Designing a minibinder for an MPN domain-containing protein from Lacticaseibacillus

Target sequence: MTNINIDELPRVNVTDVTRELVTRLFGAANLTDQIAVNSICVRYPHMAGLAVADEDELAALNGVGPERARLLIAAVDAGEYAVRNLTFAQNQVVSSDQLGELLVRRMSGLIQEQMLVFFLNVKNEIIEEQTMFKGSIESSVTDQRVILRRALLLGSSRLIIAHNHPSGSLHPSAEDEEATSHLFAAGQIVGVNLLDHIIVGRDDYLSFREEGEL

Starting binder: DELLELARWFERRGGPEDLAYARQTRAARGAAERYRDSGDAAFLREAHARLFEVYTAARRTFTTPEEERQLSALRKMMRRLYRRANPFSPFSYR

The two are predicted to dock like this:
């Protein structure tokens, strides 16, 4: 077997990866069907879309049917559980570098900005993880009120927030810094500590805590 | 040796600030080598502190894609040094 020169590999096409994995999955189950694989790849050009796919919608795709749809959903569900338990064996957040590396794997492929909020107890166990879309410049003030209201309803005493930059840049915007500072200050007043803010880029993260900003 | 490559990159740029960054990066490399020779974690903390000074100064002005790659390299090196020097790290949320 010839060693591959990493520097000369073409960029991995997300659709090519999806096609390979779906083909392999169906082959393993003796459900190989090129029409089914093509239909799925057209509808879901990247695997992230499959995580939110509806089983009935999948089954309606040309060539797929109920058996292939159930198989694909089950495989996605199993993979999601495996990833969720990779670094949180006790559902506990331990450090900025461990969480940051996990979030790079989860968020670096997203094409739209999203914000995650982790609501933690005093032992840093995750009470709730909530995903938000960060598409509006008005939402920074609204996000603070929504986040803290939810924290108080859950009895959460600690927070971590994260968002991705689809551009790949890790540089915090002035808005990112201001929102972080305001959430930290307001949280301290109501007994909800902001432990970190993590920005996820293409293959790395920036932690406000590691940067000395929190 | 990533620290040597980074120091050379700063030296090729040649500005007064870049040359100061290079000197600090080389000093951080020297501190890391002294750690290898002695096992004294104080040298790792010194290496980290020197790189942190470079990083915090450079991130104010570095904006190009090449500059961002070097900031990323700095962050990764600082994380490795910090973890080795501080097993009960302030990066820990406890």
């Amino acid at each position: 077997m010839t060693n591959i020169n990493i520097d000369e590999l073409p960029r991995v096409n997300v659709t090519d990866v999806t096609r390979e994995l779906v083909t392999r999955l169906f082959g393993a189950a003796n459900l190989t069907d090129q029409i089914a694989v093509n239909s799925i790849c057209v509808r879901y050009p990247h695997m992230a879309g499959l995580a939110v796919a509806d089983e009935d919608e999948l089954a309606a795709l040309n060539g797929v049917g109920p058996e292939r749809a159930r198989l694909l959903i089950a495989a996605v569900d199993a993979g999601e559980y495996a990833v969720r338990n990779l670094t949180f064996a006790q559902n506990q957040v331990v450090s900025s570098d461990q969480l940051g590396e996990l979030l790079v794997r989860r968020m670096s492929g997203l094409i739209q900005e999203q914000m995650l909020v982790f609501f933690l107890n005093v032992k840093n166990e995750i009470i709730e993880e909530q995903t938000m879309f960060k598409g509006s410049i008005e939402s920074s003030v609204t996000d603070q009120r929504v986040i803290l209201r939810r924290a108080l309803l859950l009895g959460s005493s600690r927070l971590i927030i994260a968002h991705n930059h689809p551009s790949g840049s890790l540089h915090p915007s002035a808005e990112d810094e201001e929102a972080t500072s305001h959430l930290f200050a307001a949280g301290q007043i109501v007994g909800v500590n902001l432990l970190d803010h993590i920005i996820v880029g293409r293959d790395d993260y920036l932690s406000f805590r590691e940067e000395g900003e929190l | 040796d990533e620290l040597l490559e980074l120091a050379r990159w700063f030296e090729r740029r040649g500005g007064p600030e870049d040359l100061a960054y290079a000197r600090q990066t080389r000093a951080a490399r020297g501190a890391a080598e002294r750690y290898r020779d002695s096992g004294d974690a104080a040298f790792l903390r010194e290496a980290h502190a020197r790189l942190f000074e470079v990083y915090t100064a450079a991130r104010r002005t570095f904006t190009t894609p090449e500059e961002e790659r070097q900031l990323s390299a700095l962050r990764k090196m600082m994380r490795r040094l910090y973890r080795r020097a501080n097993p009960f790290s302030p990066f820990s949320y406890r």

Every structure and outcome here is a computer prediction, and none has been checked by experiment.

1. Q: Binder Glu68, in helix 4, has no steady contact with the target. What does Glu68Asp do to the starting design, our first incumbent (the best design so far)? A: Predicted binding is about the same, so the incumbent stays. Asp68 makes no steady contact either, which may explain why shortening the acid matters little. Elsewhere, binder Tyr35 meets target Ala48 and Gly49, and binder Arg36 meets target Tyr44, without evident benefit.

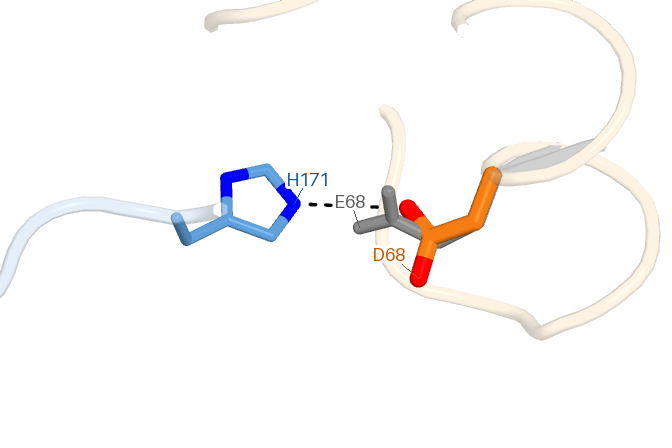
Glu68Asp near target His171, with the old side chain in gray, the new one in orange and target residues in blue. In every panel, a dashed line is a polar contact in that particular model; only those that persist from model to model count as bonds in the text.

2. Q: Binder Phe52 (helix 3) rests on target Glu211. Arg79 (helix 4) forms salt bridges with target Asp204 and Glu210 and hydrogen bonds with Tyr205. Tyr93, in the terminal loop, nestles among target residues including Val93, Ile160 and Leu195 and hydrogen-bonds to Asp196. What follows from Phe52Met + Arg79Met + Tyr93Phe? A: Computed binding goes down, and the mutations are dropped. No reliable pose emerges. Losing the arginine's charge or the tyrosine's hydroxyl could be responsible, as could the change at 52.

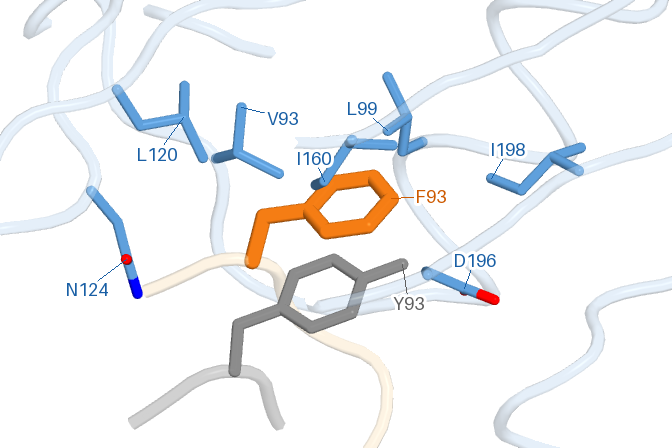
Tyr93Phe amid target residues including Val93, Ile160 and Asp196.

3. Q: Suppose Phe52 stays, and only Arg79, the partner of target Asp204 and Glu210, and Tyr93, the partner of target Asp196, change. How does Arg79His + Tyr93Phe fare? A: Predicted binding is weaker than the incumbent's, again without a dependable pose. Histidine is shorter than arginine and mostly neutral, while phenylalanine lacks a hydrogen-bonding group. Either loss could matter.

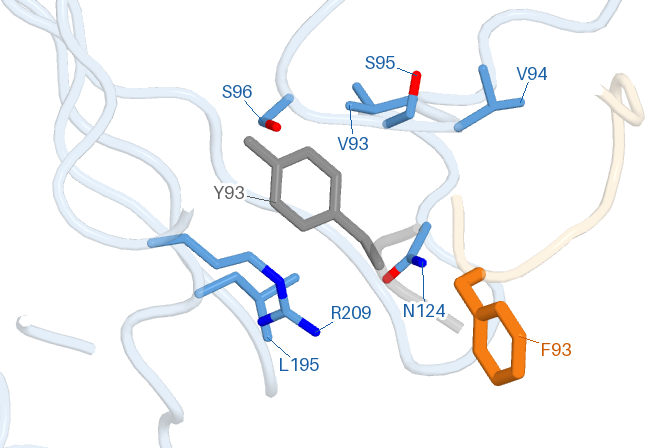
Tyr93Phe beside target residues including Val94, Leu195 and Arg209.

4. Q: Binder Tyr55 (helix 3) hydrogen-bonds to target Glu211, Arg79 bridges target Asp204 and Glu210, and the backbone of loop residue Ser92 binds target Arg209. What comes of Tyr55Phe + Arg79Ser + Ser92Asp? A: The modelled interaction gets weaker, so the starting design stands. The binder cannot be placed with confidence. Every Arg79 replacement so far has accompanied a decline, suggesting that its long, positive side chain matters, though it has never changed alone.

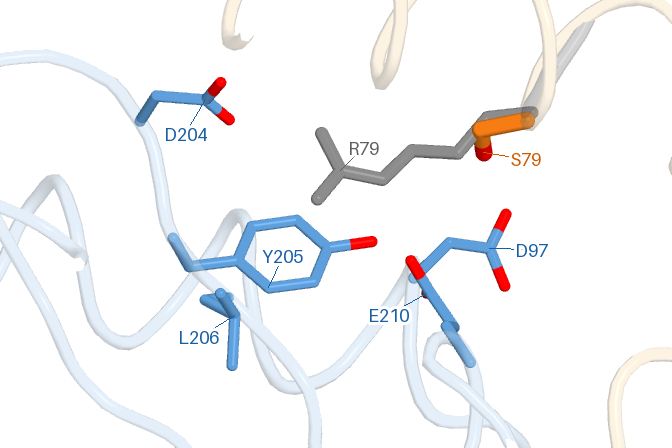
Arg79Ser with target Asp204, Tyr205 and Glu210.

5. Q: Binder Ala32 (helix 2) and loop residue Phe88 make no steady target contact, while Phe91 lies against target Glu210 and pairs its backbone with target Ser96. What is the effect of Ala32Gly + Phe88Gly + Phe91Asp? A: Predicted binding is stronger, and this variant becomes the incumbent. The pose shifts: Asp91 only grazes target Val94, Ser92 gains a hydrogen bond to the backbone of target Ser96, and Arg83 packs against target Asp97. Neither glycine makes steady contact. Shedding two bulky rings may let the loop settle better, but no single mutation can be credited.

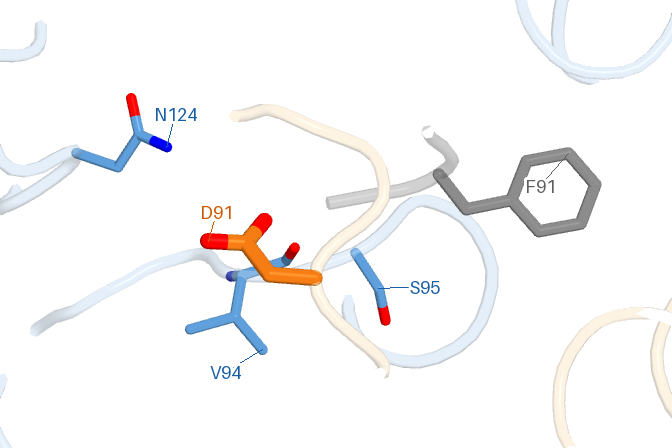
Phe91Asp near target Val94, Ser95 and Asn124.

6. Q: In this incumbent, Arg59 (helix 3) forms a salt bridge with target Glu211, and the terminal Arg94 hydrogen-bonds to the backbone of target Lys123. How does Arg59Ser + Arg94Lys compare? A: Computed binding goes down sharply, and the pair is discarded. The pose becomes uncertain. Lysine keeps the charge at 94, whereas serine removes it at 59, making the lost salt bridge the likelier cause.

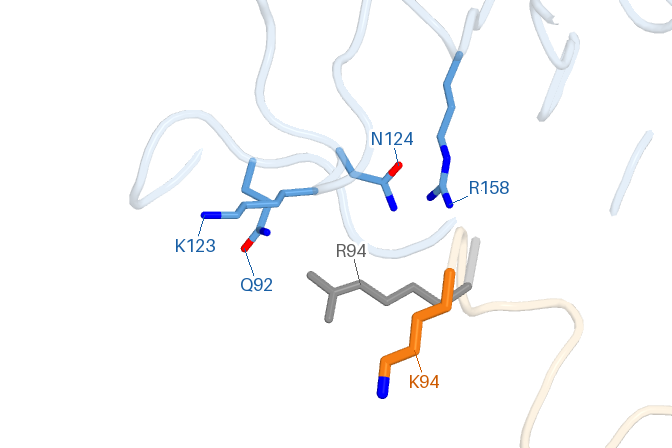
Arg94Lys near target Lys123, Asn124 and Arg158.

7. Q: Binder Glu2 (helix 1) and Arg69 (helix 4) have no steady target partner, while Arg75 (helix 4) pairs with target Asp204. What happens with Glu2Leu + Arg69Ser + Arg75Glu? A: The modelled interaction gets much weaker, and the incumbent is kept. No trustworthy pose remains. Glu75 would put a negative charge beside an acidic patch, a plausible cause, although the other mutations may contribute.

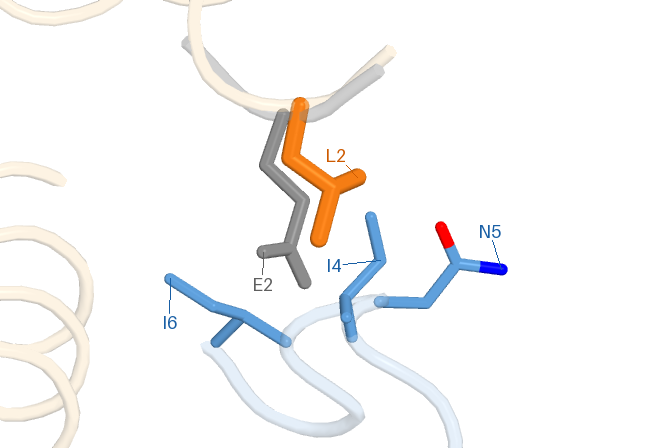
Glu2Leu near target Ile4, Asn5 and Ile6.

8. Q: Neither Phe62, in the loop between binder helices 3 and 4, nor Glu68 touches the target steadily. Where does Phe62Gln + Glu68Ala lead? A: Predicted binding is far weaker, with no reliable pose, and both mutations are set aside. The contacts do not explain this. Phe62 might help hold the binder's own helices in position.

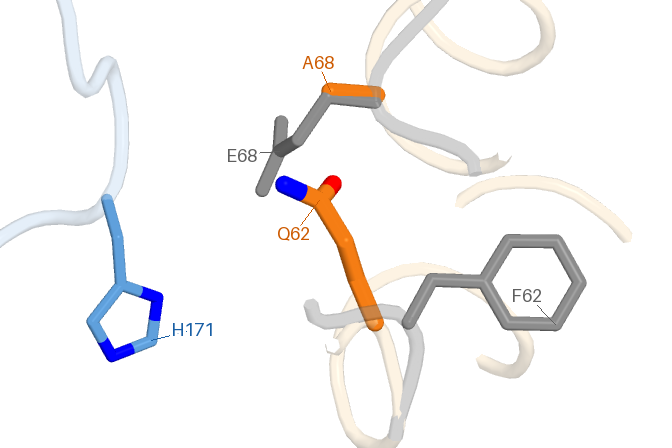
Phe62Gln + Glu68Ala, with target His171.

9. Q: Binder Leu3 (helix 1) and Tyr82 (helix 4) also lack steady target contacts. What does Leu3Phe + Tyr82Asp do? A: Computed binding goes up, and both mutations join those from round 5 in a new incumbent. Neither new side chain engages the target steadily, but the pose shifts. The benefit is presumably indirect and cannot be assigned to either one.

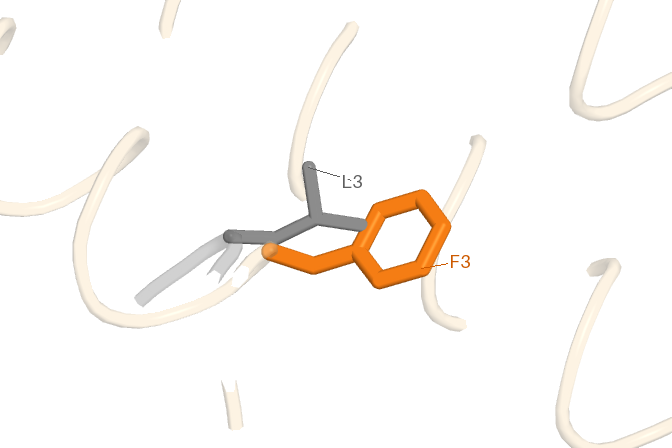
Leu3Phe, with no target residue close enough to be drawn.

10. Q: Binder Glu68 now hydrogen-bonds to target His171. Tyr93 still sits among target Val93, Ile160 and Leu195, bonding to Asp196 and, through its backbone, to Val94, Asn124 and Arg158. How does Glu68Leu + Tyr93His perform? A: The modelled interaction gets weaker, so the incumbent holds. In a shifted pose, Leu68 has no steady partner, and His93 touches only target Ser95, Ser96 and Arg209. Binder Ser92 also loses its backbone bond to target Val94. The smaller, more polar ring probably fills the tyrosine's pocket poorly, though the lost His171 bond may count too.

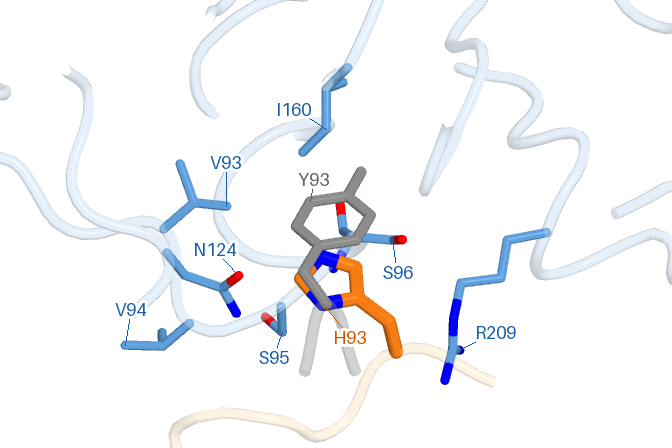
Tyr93His among target residues including Ser95, Ser96 and Arg209.

11. Q: Binder Arg75 forms a salt bridge with target Asp204. What does Arg75Thr do alone? A: Predicted binding is much weaker, and the arginine stays. The variant has no convincing pose. Threonine is short and neutral, so this and round 7 suggest a need for a positive charge that reaches the target's acids.

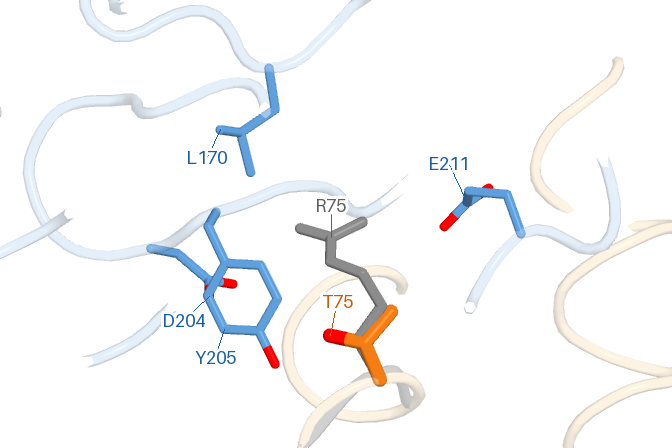
Arg75Thr near target Asp204, Tyr205 and Glu211.

12. Q: Binder Tyr55 and Arg59 both hold target Glu211, the first by a hydrogen bond and packing, the second by a salt bridge and a bond to its backbone. What results from Tyr55Trp + Arg59Ala? A: Computed binding goes down steeply, leaving the incumbent in place. No pose can be trusted. Alanine cannot replace the arginine's bonds, and tryptophan may crowd the site, but the two effects cannot be separated.

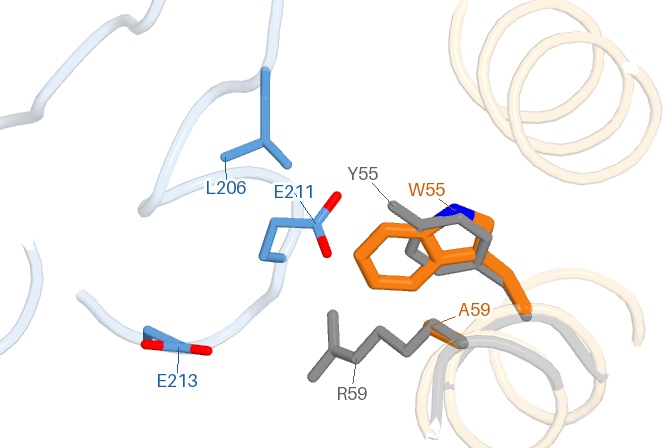
Tyr55Trp + Arg59Ala beside target Leu206, Glu211 and Glu213.

13. Q: With Tyr55 left intact, how does Arg59Gly, at the other partner of target Glu211, turn out? A: The modelled interaction gets far weaker, and the mutation is dropped. The pose is again unreliable. Glycine can loosen a helix, but serine and alanine here also accompanied large losses, so the missing arginine is the simplest shared explanation.

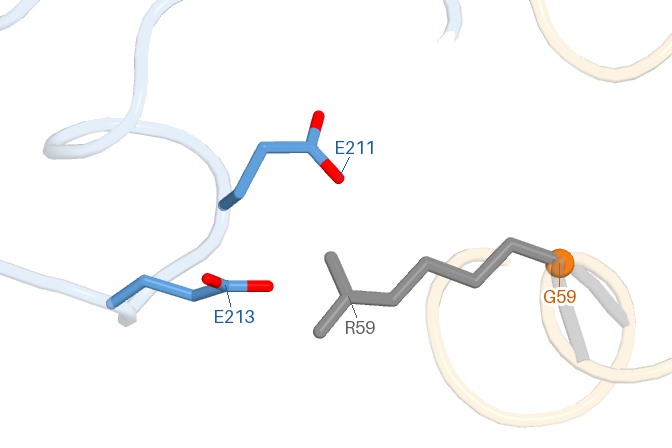
Arg59Gly beside target Glu211 and Glu213.

14. Q: Binder Tyr93 occupies its pocket by target Ile160, Leu195 and Asp196, while Arg94 now just brushes target Arg158. What is the result of Tyr93His + Arg94Lys? A: Predicted binding is weaker, so neither is kept. The pose moves, His93 touches only target Arg209, and Lys94 has no steady partner. Binder Ser92 loses its contacts with target Val94, Ser95 and Arg209, and a new salt bridge from binder Asp91 to target Arg209 does not compensate. As in round 10, histidine seems unable to anchor the loop.

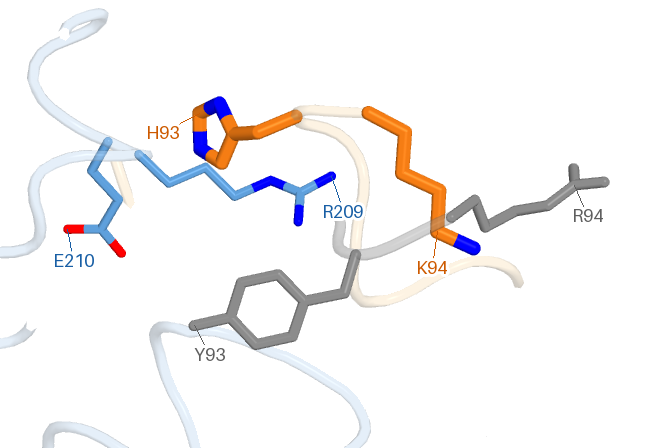
Tyr93His + Arg94Lys near target Arg209 and Glu210.

15. Q: Binder Tyr55 packs against target Glu211 and hydrogen-bonds to it. What does Tyr55Leu do alone? A: Computed binding goes up markedly, making this the new incumbent. Leu55 only skims target Glu211, while binder Arg75 switches its salt bridge from target Asp204 to Glu211. Binder Glu68 gains a hydrogen bond to target Ser169, and Ser92 loses its backbone bond to target Val94. The smaller side chain may make room for Arg75, exchanging a neutral hydrogen bond for a charge pair.

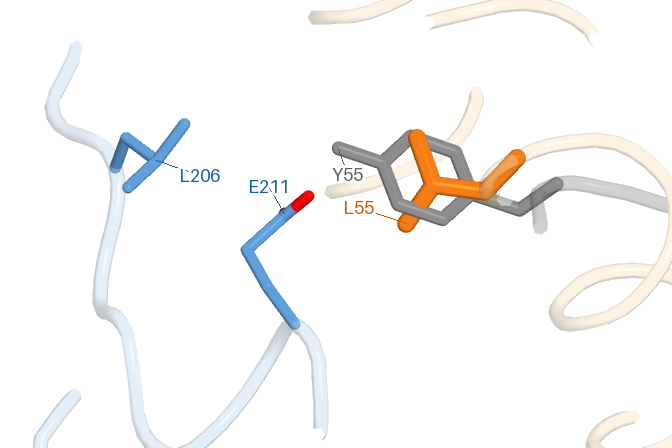
Tyr55Leu beside target Leu206 and Glu211.

The best design overall comes from round 15 and carries Leu3Phe + Ala32Gly + Tyr55Leu + Tyr82Asp + Phe88Gly + Phe91Asp. Its predicted binding is far stronger than the starting design's, and its interface is modelled with confidence.

Final binder: DEFLELARWFERRGGPEDLAYARQTRAARGAGERYRDSGDAAFLREAHARLFEVLTAARRTFTTPEEERQLSALRKMMRRLDRRANPGSPDSYR

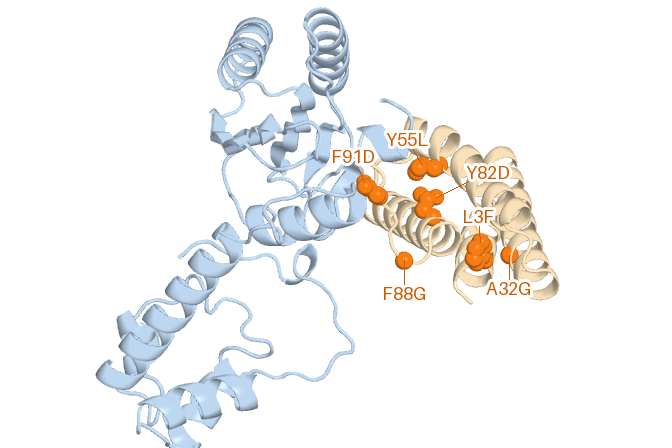
The final complex, with the target in pale blue, the binder in pale orange and side chains that differ from the start as orange spheres.

For this target, the predictions favor long, positive side chains facing its acidic surface. Binder Arg59 pairs with target Glu211 and Glu213, Arg75 with Glu211, Arg79 with Asp204 and Glu210, and Arg83 with Asp97. The evidence is firmest at 59 and 75, where single mutations greatly weaken computed binding; 79 changes only in combinations, and 83 is untested.

They also favor tyrosine at binder position 93, with its ring against target Val93, Ile160 and Leu195 and a hydrogen bond to Asp196, although it too never changes alone. At 55, leucine is preferred to tyrosine. Binder Phe52, Glu68, Ser72, Lys76 and Ser92 supply supporting contacts.

The changes to avoid, by these predictions, are short, neutral or acidic replacements for the interface arginines, histidine or phenylalanine at 93, and the pair Phe62Gln + Glu68Ala, which shows that residues without steady target contacts can still matter.